Nanobody variants against an Aha1-like protein

The target was the Activator of Hsp90 ATPase homologue 1/2-like C-terminal domain-containing protein from Alphaproteobacteria.

Target sequence: MTDTTIRKSVFLAAPKSRVWEFLSKAELLGKWFHPAQHDLVQGEDYVLTSQKDGDRMCWGTVEKADPTDYMKWSFTVGPLNGAMTTVEWFLEDTAGGTRLSLAHSGLPEGSDGYGLVMALDKGWHGFLANLHDMD

Starting nanobody, numbered sequentially along the chain: DVQLVESGGGLVQAGGSLRLSCAASGFTIYDYEMFWGRQAPGKGREWVSDIGNGSDQTYYASSVKGRFTISRDNAKNTLYLQMNNLKPEDTALYYCVKRTWTLPLETTTVWGQGTQVTVSS

Computed backbone of the complex, before any changes:
Amino acid sequence: MTDTTIRKSVFLAAPKSRVWEFLSKAELLGKWFHPAQHDLVQGEDYVLTSQKDGDRMCWGTVEKADPTDYMKWSFTVGPLNGAMTTVEWFLEDTAGGTRLSLAHSGLPEGSDGYGLVMALDKGWHGFLANLHDMD
Amino acid sequence: DVQLVESGGGLVQAGGSLRLSCAASGFTIYDYEMFWGRQAPGKGREWVSDIGNGSDQTYYASSVKGRFTISRDNAKNTLYLQMNNLKPEDTALYYCVKRTWTLPLETTTVWGQGTQVTVSS
């Protein structure tokens, strides 16, 4: 059985409380990824929008939020045609900062989904690099 | 050849209603994701509502949910926004927009000229 999961990690020179703000606060999320219409709160739907023109980019529900430790999103984008995926964020203390890790699972499998998965992987890499460079 | 022409804006008192229309030409509206955007004075552009390609799936910004209804008439190639219980905060230039996904996290958009909605207290 093959399970397609995008995994990324980045080290940030900031405490977990600050890193958490960059995942949960609408304006701060927009500094590295996409702005939200409101802060991300457990049990609530969210929409992330384009910085360029305000368009709806990705959306879902904040399924779990353990402040400073873990956040889980259901997550989709237009090209997924209504299929929901799972994005999980893990924050771990390290010497000098925080290790922020991403697991994006529930992605389409097989040759039909391969191009979309590769594009998402590239997108996550670029956005997490933006977050790191702000550090 | 793609054209989007918005109409139906105007001056309305708070609590009132307006229906915006967007006549589309050069493409078949049902085949694309379409949305309404708006821009209030001194603010950036804001997504308001969209409707899916090949479906009746709709989504709404939290600020308008329950008050606004997006719809389309495929035979007339026209997109609509029914706006009820209007508030002064809804004052903006409203745009009809055609969305195309170029990558999973990137779009290109074609915007109409907009129709002004002004809500007085």

Every structure and binding effect described here was computed, not measured.

1. The first variant was E33Q+P104I+T107M. In the binder's CDR3, P104 lay against target helix residues L116, A119 and L120, and T107 grazed target K52, D55 and M57, while E33 in CDR1 just reached target G78. The combination was predicted to diminish binding, and the start remained the running best. No reliable complex emerged, so the loss could not be assigned to any one mutation.

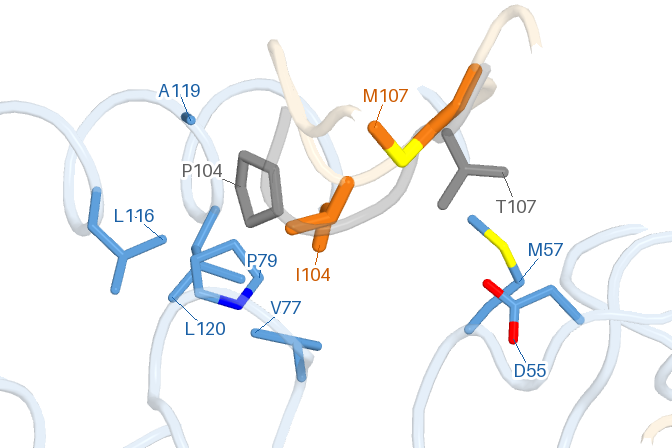
P104I and T107M near target D55, M57, L116, A119 and L120, with old side chains gray, new ones orange and target residues blue. Here and below, any dashes link polar atoms that lie close in one sampled model; only those that persist from model to model count as bonds in the text.

2. F35Y+P104G+T109S changed the CDR1 ring resting on target D55, the same proline, and a CDR3 threonine hydrogen-bonded to target D53. Predicted binding diminished, and the nanobody's placement was uncertain. Glycine may have loosened a loop that proline had stiffened, although the other mutations could also have contributed.

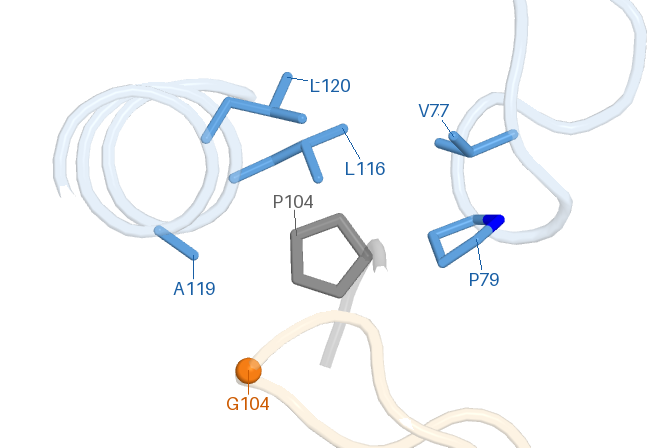
P104G, overlaid on the earlier pose, beside target L116, A119 and L120.

3. T109L alone replaced the threonine bonded to target D53 with a larger, nonpolar side chain. This was predicted to boost binding greatly and became the running best. The leucine lay against target D53 and D55. Elsewhere, binder S62 gained a backbone hydrogen bond with target Q37, and binder W111 left target D53. Broader coverage of this target loop, perhaps with a small shift in seating, apparently outweighed the lost threonine bond.

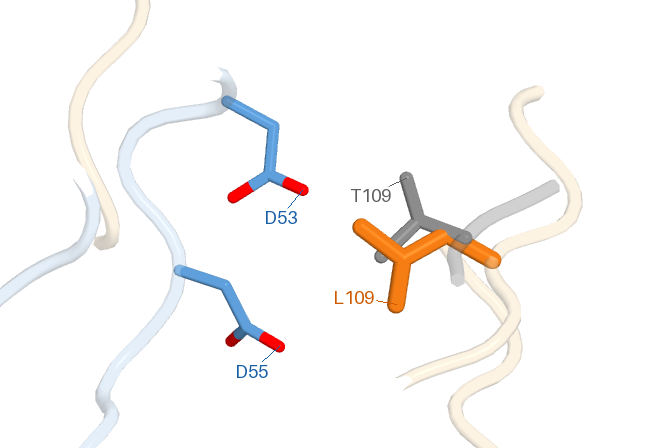
T109L with target D53 and D55.

4. R99H altered a CDR3 arginine that formed a salt bridge with target D55 while sitting near the like charge of target R56. Modelled binding diminished sharply, with no dependable docking. Histidine is shorter and mostly neutral, so losing the bridge probably cost more than easing the repulsion gained.

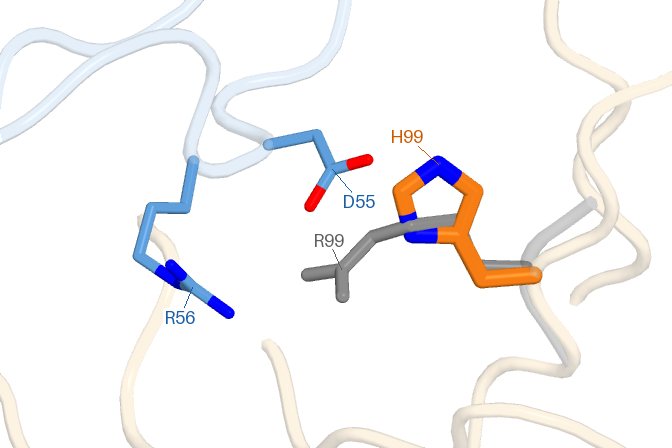
R99H, overlaid on the earlier pose, with target D55 and R56.

5. L109F put an aromatic ring in place of the leucine covering target D53 and D55. It was predicted to diminish binding greatly. There was no trustworthy structure to inspect, but the bulkier, flat side chain may have fitted poorly against that loop.

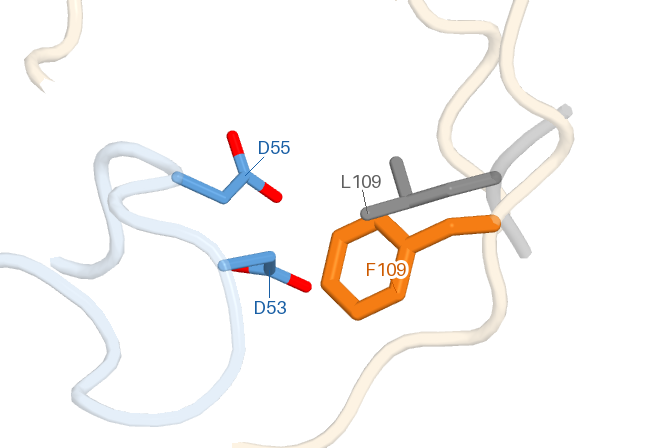
L109F beside target D53 and D55.

6. D50Y+Y59W+R99Q changed two CDR2 neighbours of target R56, the salt-bridged D50 and the packed Y59, along with the arginine paired with target D55. Computed binding diminished steeply, and the complex was poorly defined. Removing both salt bridges was a plausible cause, though crowding by the larger rings could not be excluded.

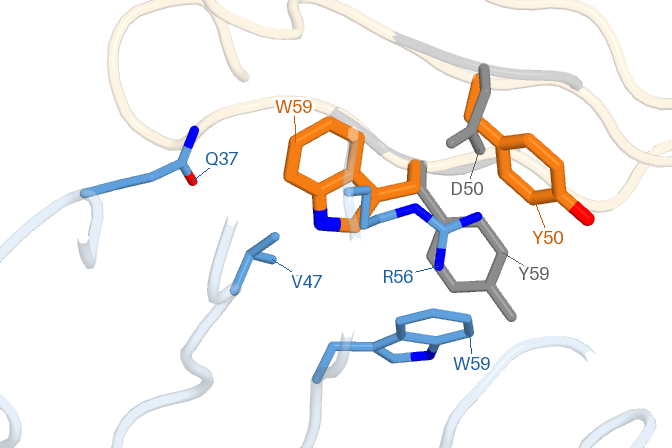
Y59W and D50Y, overlaid on the earlier pose, near target V47, R56 and W59.

7. Y59F removed only the hydroxyl from the tyrosine lying against target R56. Predicted binding was essentially unchanged, and the running best kept its tyrosine. Phenylalanine made the same contact, suggesting that the hydroxyl contributed little.

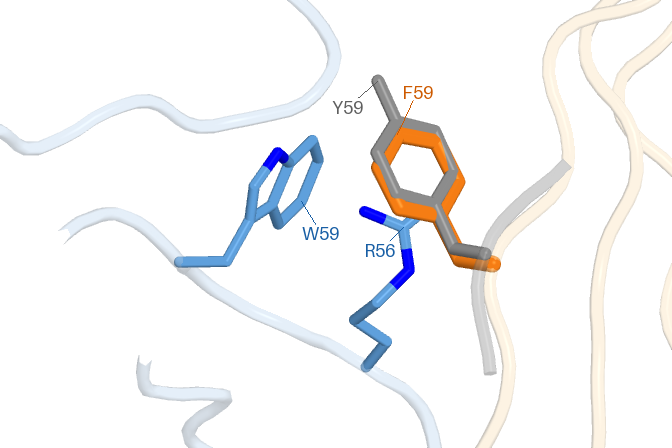
Y59F with target R56 and W59.

8. F35Y+W101R+L109I altered the ring on target D55, the CDR3 tryptophan on target G78 and P79, and the leucine on target D53 and D55. Together they were predicted to diminish binding severely, leaving no credible bound arrangement. Arginine would be a poor substitute for a broad ring over glycine and proline, but its effect was not isolated.

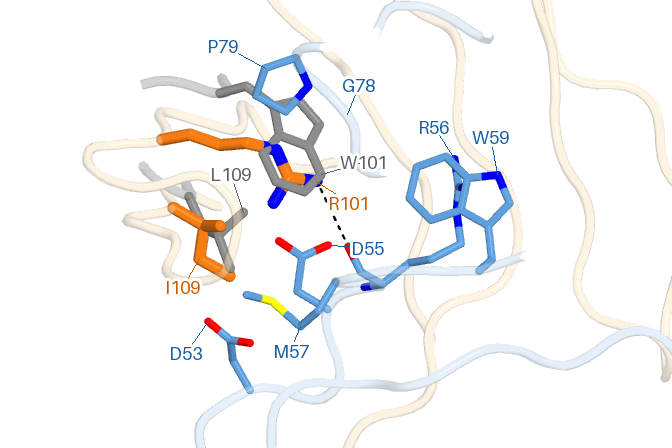
W101R and L109I near target D53, D55, G78 and P79.

9. In R99K+W101V+E106H, all within CDR3, the arginine had bridged to target D55, the tryptophan had covered target G78 and P79, and the glutamate had lacked a consistent partner. Expected binding diminished greatly. The geometry was unresolved, although lysine's shorter reach and valine's smaller surface were both reasonable suspects.

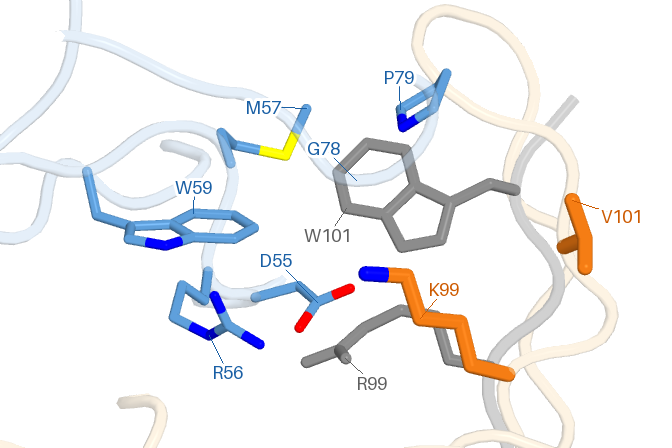
R99K and W101V, overlaid on the earlier pose, with target D55, R56, G78 and P79.

10. Y59M exchanged the ring against target R56 for a flexible, unbranched side chain. The mutation was predicted to boost binding and joined T109L in the running best. Methionine kept the contact with target R56 and also reached target W59 on a strand, probably because it could bend to fit both surfaces.

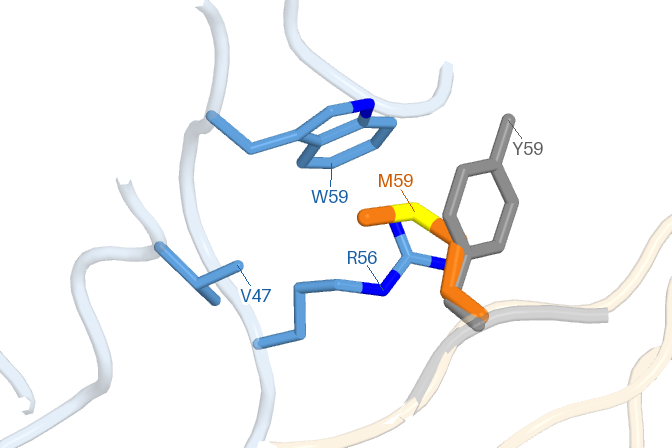
Y59M among target V47, R56 and W59.

11. F35H+R99N+L105T replaced two binder residues contacting target D55, plus a CDR3 leucine nestled among target V77, P79, L116, A119 and L120. Predicted binding diminished heavily, and no convincing complex formed. The variant presumably gave up both a salt bridge and nonpolar packing, in unknown proportions.

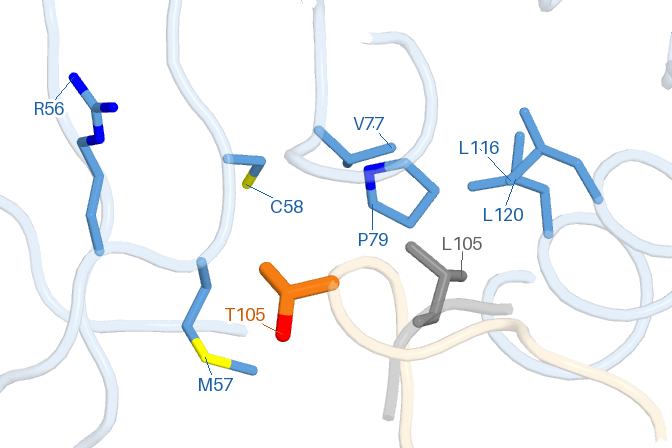
L105T with target V77, P79, L116 and L120.

12. G52L added a side chain at a CDR2 position that had made no lasting contact with the target. This was predicted to diminish binding. The leucine only brushed target R56, perhaps too little to repay the added bulk or the loss of glycine's backbone freedom.

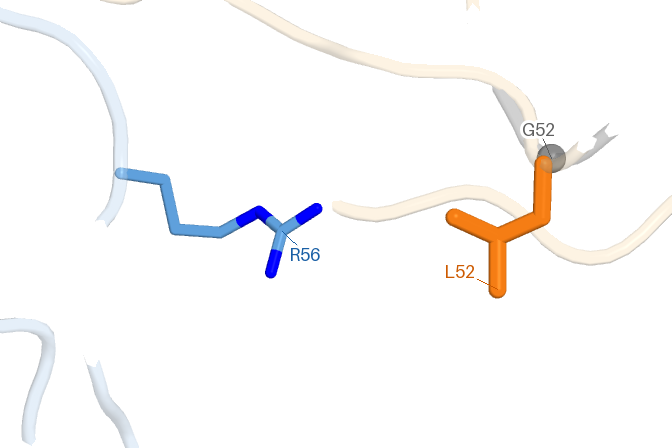
G52L near target R56.

13. L109S put a small polar residue in place of the leucine, which in the running best now rested on target D53 alone. Modelled binding diminished greatly. Serine scarcely reached that aspartate, binder W111 returned to it, and binder P104 lost a contact with target G115. With the threonine and phenylalanine results, this suggested that the position needed a nonpolar side chain of about leucine's size.

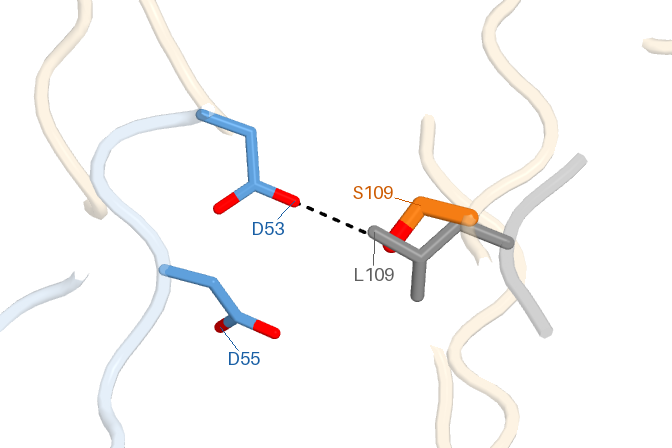
L109S beside target D53 and D55.

14. D50E+M59I+R99Q lengthened the acid paired with target R56, introduced branching at the position touching target R56 and W59, and neutralized the partner of target D55. Binding was predicted to diminish sharply, and the nanobody could not be placed reliably. Every variant that replaced binder R99 had fared similarly, pointing to that loss without clearing the other two mutations.

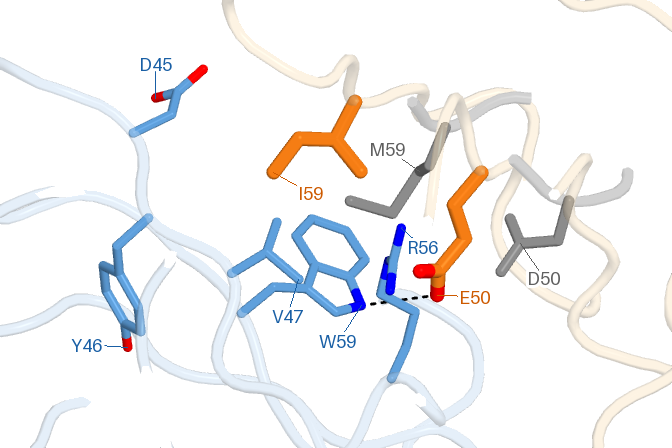
M59I and D50E near target V47, R56 and W59.

15. D50V by itself removed the carboxylate bridged to target R56. Computed binding diminished steeply, with no well-defined complex. The likeliest explanation was that valine left the target arginine without its counter-charge, close to the positive binder R99.

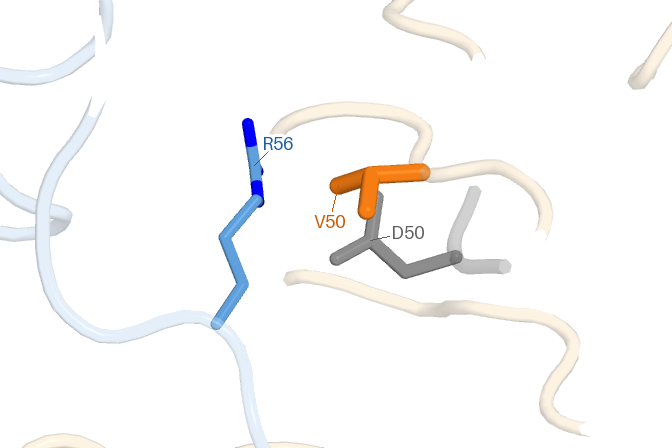
D50V with target R56.

16. G52L+N53K+T107K changed two CDR2 residues and one in CDR3, none of which had a consistent target contact in the running best. The combination was predicted to boost binding and was kept. Binder L52 lay against target W59 and N81, binder K53 touched target N81 and made a backbone hydrogen bond with it, and binder K107 formed salt bridges with target D53 and D55. Binder E33 also gained a salt bridge with target R56, binder P104 moved from target G115 to A119, and binder L109 lost its packing against target D53. Since G52L alone had been unfavorable, one or both lysines probably compensated for it or helped seat it.

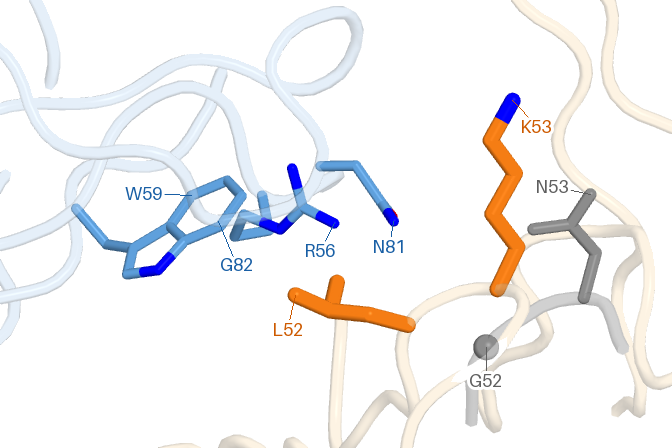
G52L and N53K with target R56, W59, N81 and G82.

The best design overall carried G52L+N53K+Y59M+T107K+T109L, which together were predicted to boost binding greatly over the start.

Final sequence: DVQLVESGGGLVQAGGSLRLSCAASGFTIYDYEMFWGRQAPGKGREWVSDILKGSDQTMYASSVKGRFTISRDNAKNTLYLQMNNLKPEDTALYYCVKRTWTLPLEKTLVWGQGTQVTVSS

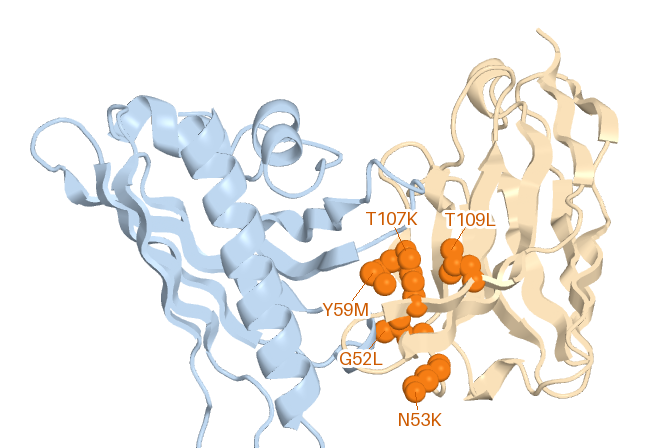
The final complex, with the target pale blue, the binder pale orange and side chains differing from the start as orange spheres.

The predictions favored a binder that matched the charges on the target's D53–R56 loop. Binder R99 paired with target D55 and binder D50 with target R56, and a single mutation at either was very costly. Binder K107 and E33 extended that network, though neither was tested alone. Around it, binder F35 covered target D55, while framework W47, never varied, lay against target V47, D55 and R56 and made a backbone hydrogen bond with target G54.

Beyond charge, the predictions favored well-fitted nonpolar side chains. Methionine outdid tyrosine and phenylalanine at binder position 59. Leucine outdid threonine, serine and phenylalanine at 109, although the final contacts did not explain that preference. Binder W101, P104 and L105 covered the nonpolar patch around target P79, L116 and A119, and they were replaced only in combinations, all unfavorable. The changes to avoid, by these predictions, were removing the charge at binder 50 or 99, making 109 small and polar or aromatic, adding L52 without the accompanying lysines and, less certainly, disturbing the nonpolar face of CDR3.